# Mutating a minibinder against a Kyanoviridae DUF6817 protein

The target is a DUF6817 domain-containing protein from Kyanoviridae.

Target sequence: MKSTNECIDYIYSMSSNIPHSNITLASHLFGTYSILKRMDAPEYVCLAGLFHSIYSTDEFNCELPVERETVKYYIGEMAEELVFLFCHFRSKDYTILKSENKDLMFINLANMIEHYSELKSDDLKEMIELYQCKLQSDV

Starting binder: QSKSAKILYAVIMGHSFQFGLPFPEVESLEEVKRAVREVYERLESEEERRRMLEVLINAAEGMAEIRGLPEAEELIEFLRSLQ

A model of the two together, with the target as the first chain:
Amino acid sequence: MKSTNECIDYIYSMSSNIPHSNITLASHLFGTYSILKRMDAPEYVCLAGLFHSIYSTDEFNCELPVERETVKYYIGEMAEELVFLFCHFRSKDYTILKSENKDLMFINLANMIEHYSELKSDDLKEMIELYQCKLQSDV
Amino acid sequence: QSKSAKILYAVIMGHSFQFGLPFPEVESLEEVKRAVREVYERLESEEERRRMLEVLINAAEGMAEIRGLPEAEELIEFLRSLQ
Repeated sequence: MKSTNECIDYIYSMSSNIPHSNITLASHLFGTYSILKRMDAPEYVCLAGLFHSIYSTDEFNCELPVERETVKYYIGEMAEELVFLFCHFRSKDYTILKSENKDLMFINLANMIEHYSELKSDDLKEMIELYQCKLQSDV
Repeated sequence: QSKSAKILYAVIMGHSFQFGLPFPEVESLEEVKRAVREVYERLESEEERRRMLEVLINAAEGMAEIRGLPEAEELIEFLRSLQ
């Protein structure tokens, strides 16, 4: 596994010039990581949050898809499995909510909190509240 | 500092990242204010400074709405004082 700073540098190099609402994709991913840290999530969950859209190649301006072995090299197999699942769910918010996979639920909660801080939405606020209730979270 | 306040700080530092702030582990509102002021003062143009404040105020307003945090309102006052 790479250090946390090396993981951040890699994500920055891949995403800092990509728009995401009123910020950059790098800021969104870093913000998601940071929120997970403050939720006291295990480090592998935080790193999965940092990488949570790496397989969406149209977001990362990549000519070829990023290989799973490259991601495993940076964040380890446990974190990479979460990223793979997160990137490939359809109807992600409800699928994750129903899954009872707490790691994925925390990742998506942090993702939605960061999204809400970019642009408010009543639908998003309601989904955040559902996740908070399901997780029994004070955040 | 409550967990909710620390999440606010993480959100603000994440939005500041695009303006050149590396992610420091900030533990207090005063640390956030100091970091934000330093980046704000380094920005090259009034347009970039104005945009930074717009982004950060919008983020803090969103967090106040989710959590009702007095720290978010205090941060908004600080950000407006920089204008």

All structures and effects described here are predictions, with no binding measurements behind them.

## Step 1: F17M and E61H

In the binder's first helix, F17 lies against the target's I8, Y12, A26 and F30. E61, in its third helix, grazes the target's K120. The pair of mutations is predicted to bind far worse. No reliable complex emerges, so the loss of the aromatic ring cannot be separated from the loss of the acid. The starting design remains the incumbent, the best so far.

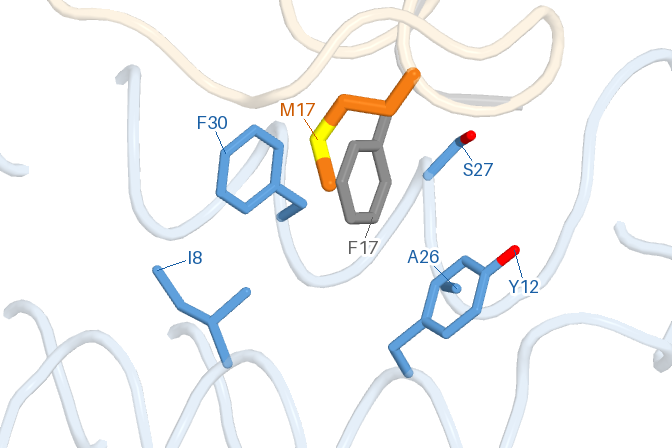
F17M, overlaid on the earlier pose near I8, Y12, A26 and F30, with the old side chain gray, the new one orange and target residues blue. In every panel, a dashed line is a polar contact in that particular model; the description keeps to bonds found in a majority of the models.

## Step 2: I7F, V11T and N58T

The binder's I7 rests on the target's I35, R38 and V139, and V11 also meets I35. N58 hydrogen-bonds to the target backbone at S117 and E118. These mutations are expected to reduce affinity sharply, and the binder's placement becomes uncertain. Added bulk and polarity beside the target's hydrophobic I35 are possible causes.

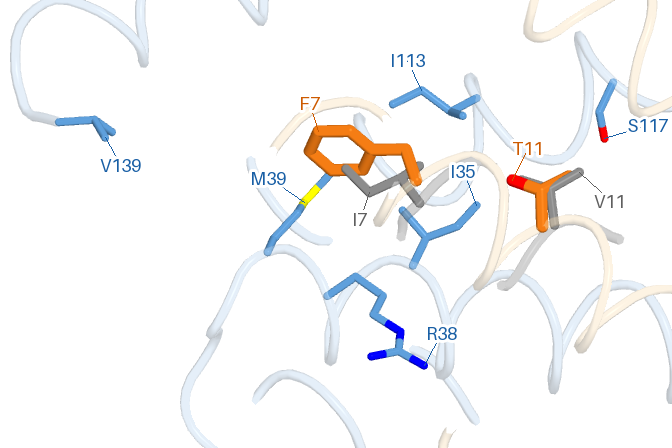
I7F and V11T with target residues I35, R38, M39 and V139.

## Step 3: I7M, Q18E and G62Q

Besides I7, this step alters Q18, which touches the target's I23 and has a backbone hydrogen bond with S27, and G62, which skims the target's Y116 and K120. The combination is computed to be strongly unfavorable. Glutamine may crowd a space that glycine left open, but without a trustworthy model this is conjecture.

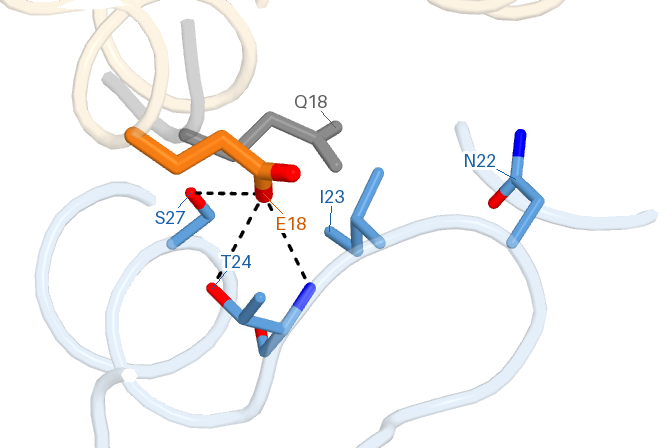
Q18E with target residues N22, I23, T24 and S27.

## Step 4: K6L and I7F

The binder's K6 lies along the target's R38, placing like charges together, while I7 sits next door on I35, R38 and V139. Mutating both is predicted to diminish binding greatly, leaving no dependable arrangement. Every variant so far that replaces I7 has fared badly, though always with other mutations present.

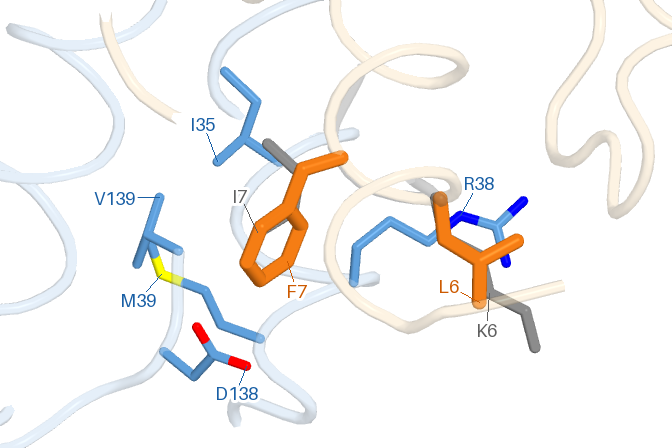
K6L and I7F with target residues I35, R38, M39 and V139.

## Step 5: K6Q

Here K6, the positive neighbor of the target's R38, changes alone. The variant is predicted to bind better and becomes the incumbent. Q6 still lies against R38 and now hydrogen-bonds to it. Replacing repulsion with a neutral hydrogen-bond acceptor probably explains the gain, which comes even though the binder's E27 loses its salt bridge to R38.

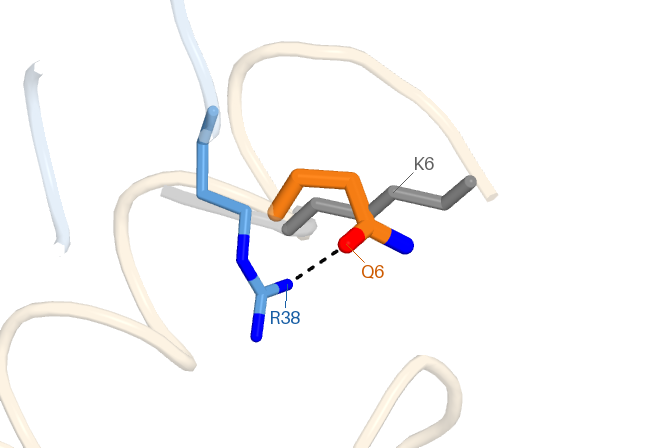
K6Q with the target's R38.

## Step 6: S4N, L21A and R51E

These binder residues are peripheral in the incumbent: S4 brushes the target's D138, R51 brushes N22 and I23, and L21 has no lasting contact. The mutations are computed to be highly unfavorable, with no credible binding geometry. Such light contacts do not explain so large a loss.

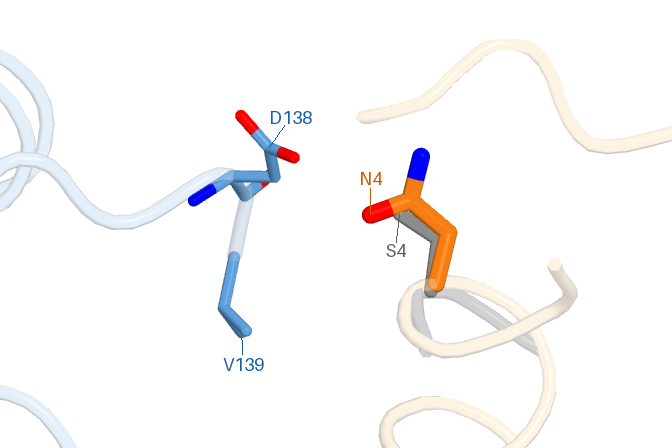
S4N, overlaid on the earlier pose beside the target's D138 and V139.

## Step 7: K3L and F17Y

The binder's K3 forms a salt bridge with the target's D40 and leans on V139, while F17 covers I8, Y12, A26 and F30. This variant is predicted to bind worse. L3 keeps V139 but cannot pair with D40, and Y17 retains only Y12. Either loss could contribute; the added hydroxyl may keep the ring from settling as before.

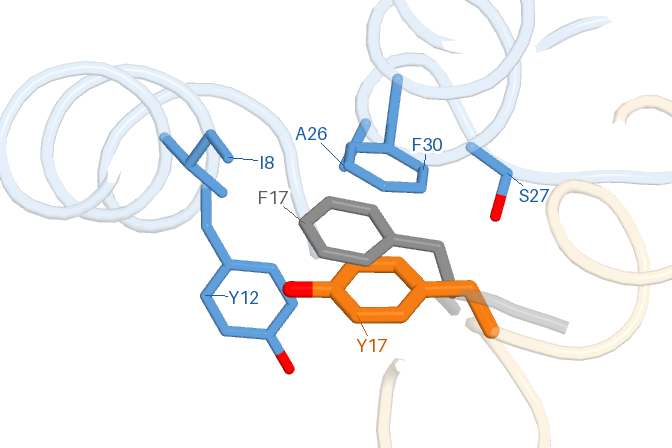
F17Y with target residues I8, Y12, A26 and F30.

## Step 8: A10V, P22D and E61T

The binder's A10 fits against the target's S34 and I35. P22, in a loop, makes no persistent contact, and E61 just reaches the target's K120. Together the mutations are expected to reduce affinity severely, and the complex cannot be modelled with confidence. Branched valine may be too large for the alanine's place, although it is not tested alone.

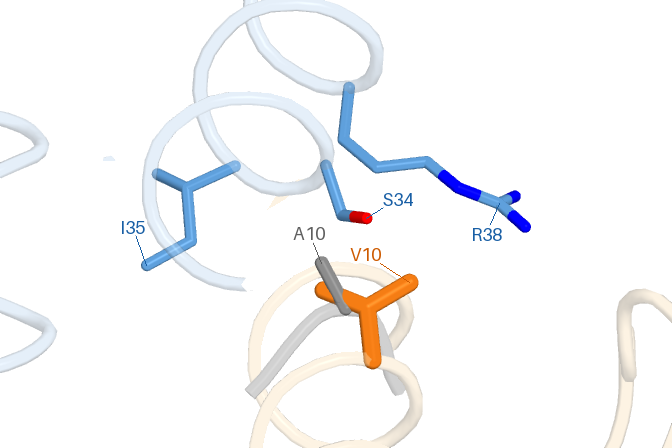
A10V with target residues S34, I35 and R38.

## Step 9: G14V and F17K

The binder's G14 offers only a backbone hydrogen bond to the target's S27. One helical turn on, F17 spans the target's I8, Y12, A26 and F30. The pair is predicted to boost binding and is carried forward.

V14 now nestles against the target's S27, F30 and G31, whereas K17 only grazes Y12. Valine plausibly fills a hollow over the target's glycine and takes over the contact with F30, making the aromatic ring dispensable. Elsewhere, the binder's E61 gains a salt bridge to K120, while H15 loses its contacts with I23 and E114.

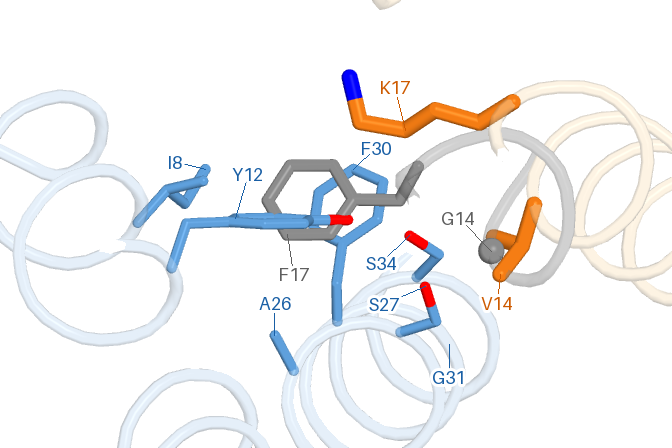
G14V and F17K with target residues Y12, S27, F30 and G31.

## Step 10: F23Y, G62A and I66L

The binder's loop residue F23 has no stable partner. In the third helix, G62 skims the target's Y116 and K120, and I66 rests on Y116 and I128. The three mutations are expected to enhance affinity, giving a new incumbent.

Y23 reaches the target's F30, A62 sits against Y116 and K120, and L66 adds I113 to the isoleucine's partners. The binder's E61 loses its salt bridge. Fuller nonpolar packing is the likely benefit, and alanine and leucine also suit a helix better than the residues they replace. No single mutation can be credited.

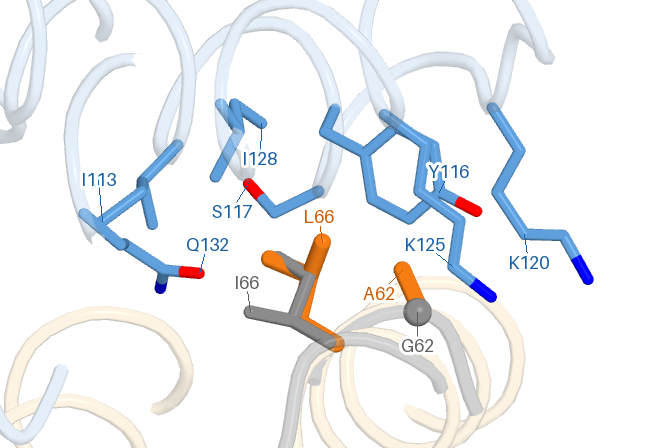
G62A and I66L with target residues I113, Y116, K120 and I128.

## Step 11: E27S

The binder's E27 has had no steady contact since parting from the target's R38. Serine here is computed to be neutral and is not kept. It only brushes R38, suggesting that this loop side chain now contributes little.

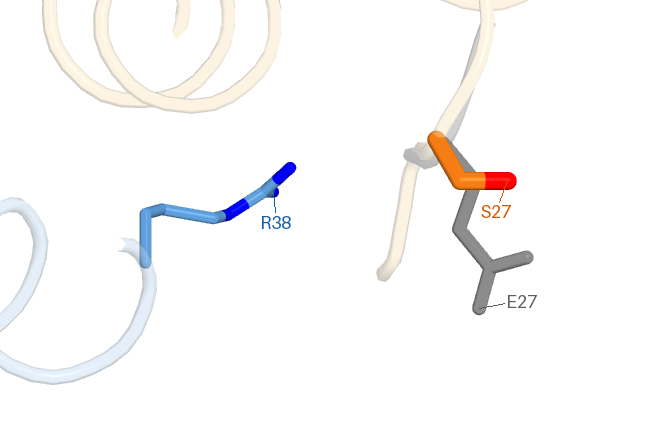
E27S with the target's R38.

## Step 12: A10P, V26T and A59V

The binder's A10 now touches the target's S34 and R38, V26 has a backbone hydrogen bond with R38, and A59 lightly meets S117. The variant is predicted to bind much worse. All three positions keep their contacts, but nearby the binder's S4 and Q6 lose hydrogen bonds to D138 and R38, and I7 leaves V139. Proline, which lacks the amide hydrogen a helix needs, may distort this stretch.

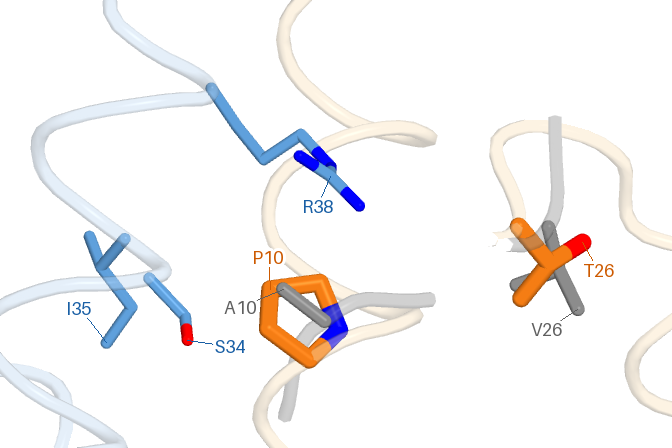
A10P and V26T with target residues S34, I35 and R38.

## Step 13: K17D, E65D and L66T

In the incumbent, K17 lies against the target's Y12 and F30. E65 bonds with the target's Y116, K120 and K125, and L66 covers I113, Y116 and I128. These mutations are predicted to diminish binding.

D17 makes only glancing contacts, D65 trades a salt bridge with K120 for one with K125, and T66 keeps only Y116. The shorter, more polar set probably leaves hydrophobic target surface uncovered.

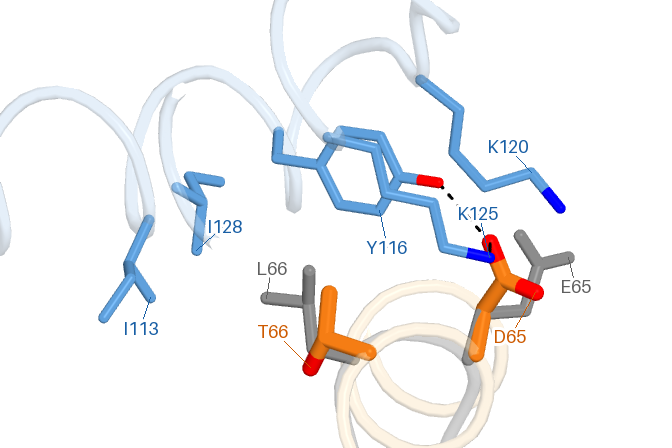
E65D and L66T with target residues I113, Y116, K120, K125 and I128.

## Step 14: V11I, Q18E and N58T

The binder's V11 touches the target's I35, Q18 touches I23, and N58 hydrogen-bonds to the backbone of S117 and E118. The combination is computed to be favorable and becomes the incumbent.

I11 extends from the target's I35 to S117. E18 keeps I23 and hydrogen-bonds to T24, including its backbone, and to S27, donors well suited to a carboxylate. These gains appear to outweigh the bonds that T58 gives up. The binder's H15 also shifts its hydrogen bond from S117 to E114. Q18E and N58T both appeared in poorly scoring variants earlier, so their effects evidently depend on, or were masked by, the surrounding sequence.

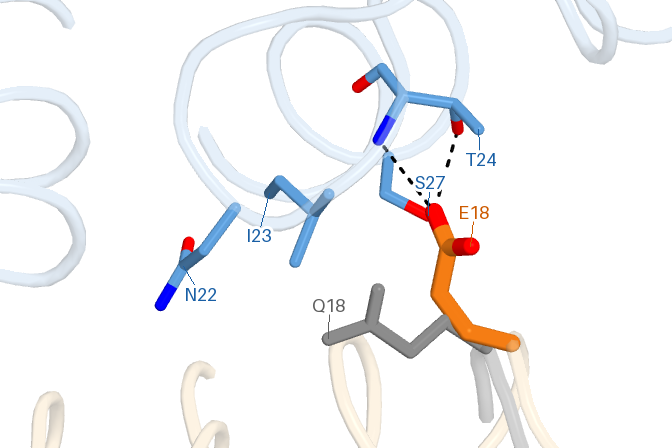
Q18E with target residues N22, I23, T24 and S27.

## Step 15: K3L and Y9F

The binder's K3 pairs with the target's D40, and Y9 grazes R38. The mutations are expected to leave affinity about unchanged and are not adopted. F9 stays marginal, while L3 finds the target's M39, perhaps offsetting the lost salt bridge. This hints that F17Y was the larger problem in step 7.

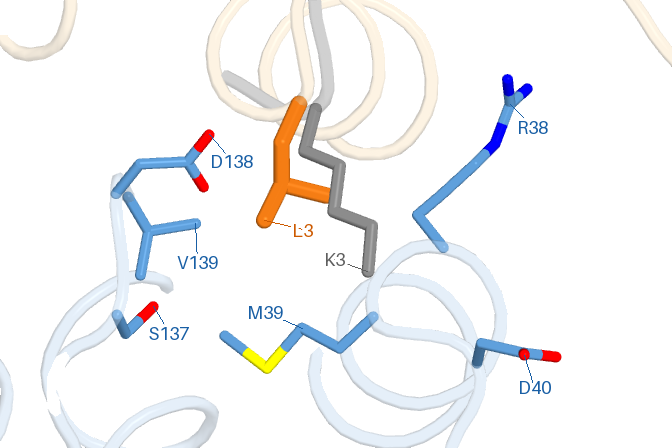
K3L with target residues M39, D40 and V139.

## Step 16: V14G, H15R and A62G

The binder's V14 sits on the target's S27, F30 and G31, H15 engages I23 and E114, and A62 meets Y116, S117 and K120. This variant is predicted to bind far worse. R15 forms salt bridges with the target's E114 and E118, but both glycines barely reach the surface. The new charge pairs apparently cannot repay the lost packing, and glycine may also loosen both helices.

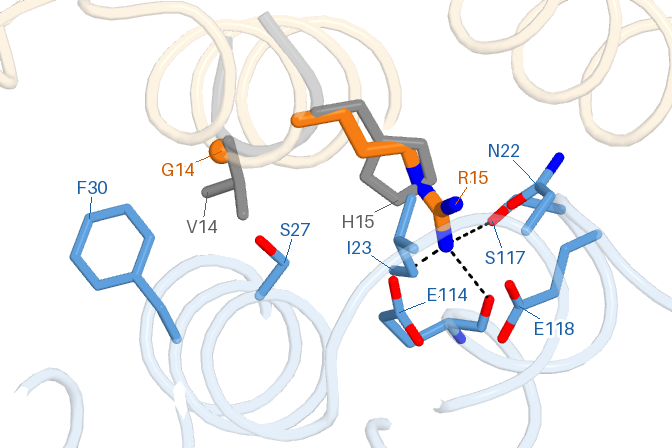
V14G and H15R with target residues S27, F30, E114 and E118.

## Step 17: Q6M, I7F and Y23F

The binder's Q6 hydrogen-bonds to the target's R38, I7 contacts I35, M39 and V139, and Y23 lies on F30. The mutations are expected to reduce affinity. F23 keeps its contact, but M6 touches R38 without hydrogen bonding, and F7 meets R38 and M39 while leaving I35 and V139. As steps 2 and 4 also suggest, a rigid ring may fit this site less well than isoleucine.

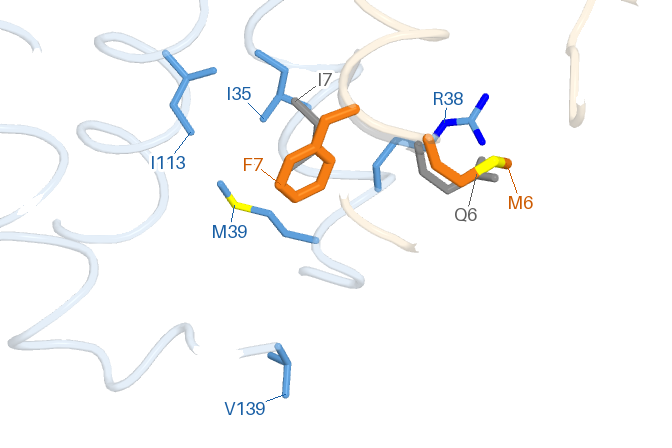
Q6M and I7F with target residues I35, R38, M39 and V139.

## Step 18: K3L, S4G and T58V

K3 pairs with the target's D40, S4 hydrogen-bonds to the backbone of D138, and T58 skims N22, S117 and E118. The variant is predicted to bind about as well as the incumbent, which stays. L3 again meets the target's M39, G4 loses contact, and V58 remains marginal. The polar bonds at the binder's tip seem replaceable, perhaps because water competes for them.

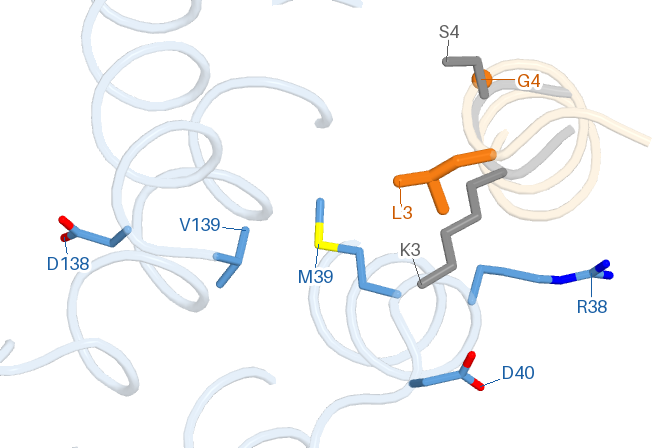
K3L and S4G with target residues M39, D40 and D138.

## Step 19: V55I

In the binder's third helix, V55 lightly touches the target's N22 and I23. The mutation is computed to make little difference and is not retained. I55 lies more fully against both residues, so extra contact here does not appear to be enough for a gain.

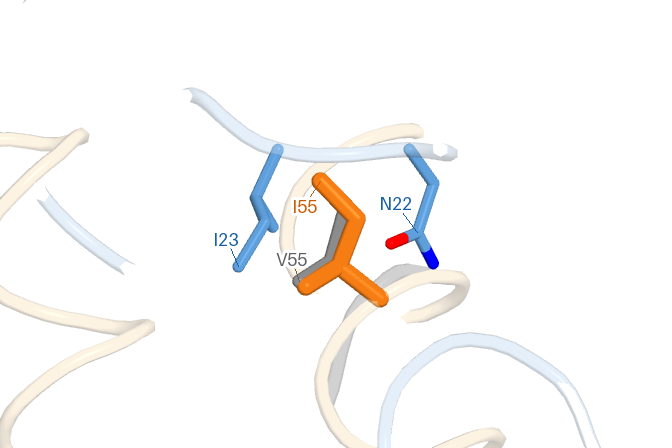
V55I with target residues N22 and I23.

## What this target wants from a binder

The best design is the incumbent from step 14, carrying K6Q, V11I, G14V, F17K, Q18E, F23Y, N58T, G62A and I66L. It is predicted to bind far better than the starting design, with a confidently modelled interface.

Final binder: QSKSAQILYAIIMVHSKEFGLPYPEVESLEEVKRAVREVYERLESEEERRRMLEVLITAAEAMAELRGLPEAEELIEFLRSLQ

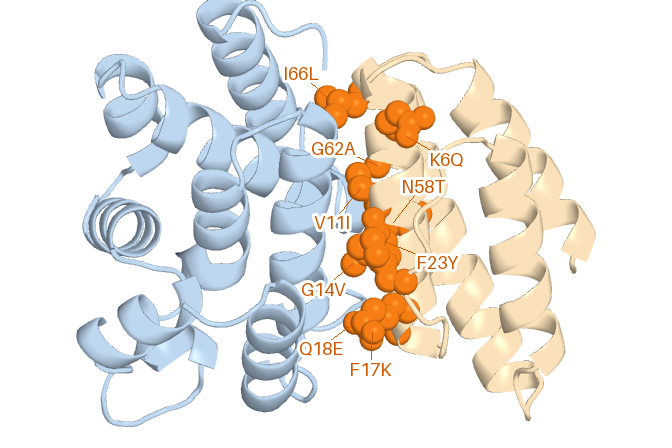
The final complex, with the target pale blue, the binder pale orange and the side chains that differ from the start as orange spheres.

The binder's first and third helices carry most of the interface. Along the first, the predictions favor aliphatic side chains matched to the available space: isoleucines at 7 and 11 over the target's I35, alanine at 10 against S34, and valine at 14 over F30 and G31. With that valine present, lysine serves at 17, and the loop's Y23 adds aromatic contact with F30. Along the third helix, they favor alanine at 62, methionine at 63 and leucine at 66, covering the target's patch of I113, Y116 and I128.

The favored polar residues have specific target partners: neutral glutamine at 6 for R38, glutamate at 18 for T24 and S27, histidine at 15 for E114, and glutamate at 65 for K120. Binder positions 3, 4, 9, 27, 55 and 58 appear tolerant of modest changes.

The predictions argue against lysine beside the target's R38, the one lesson in improvement isolated by a single mutation. On the evidence of combined mutations, they also disfavor phenylalanine at 7, valine or proline at 10, glycine at 14 and 62, and a short polar residue at 66. Close nonpolar packing should not be traded away for additional salt bridges.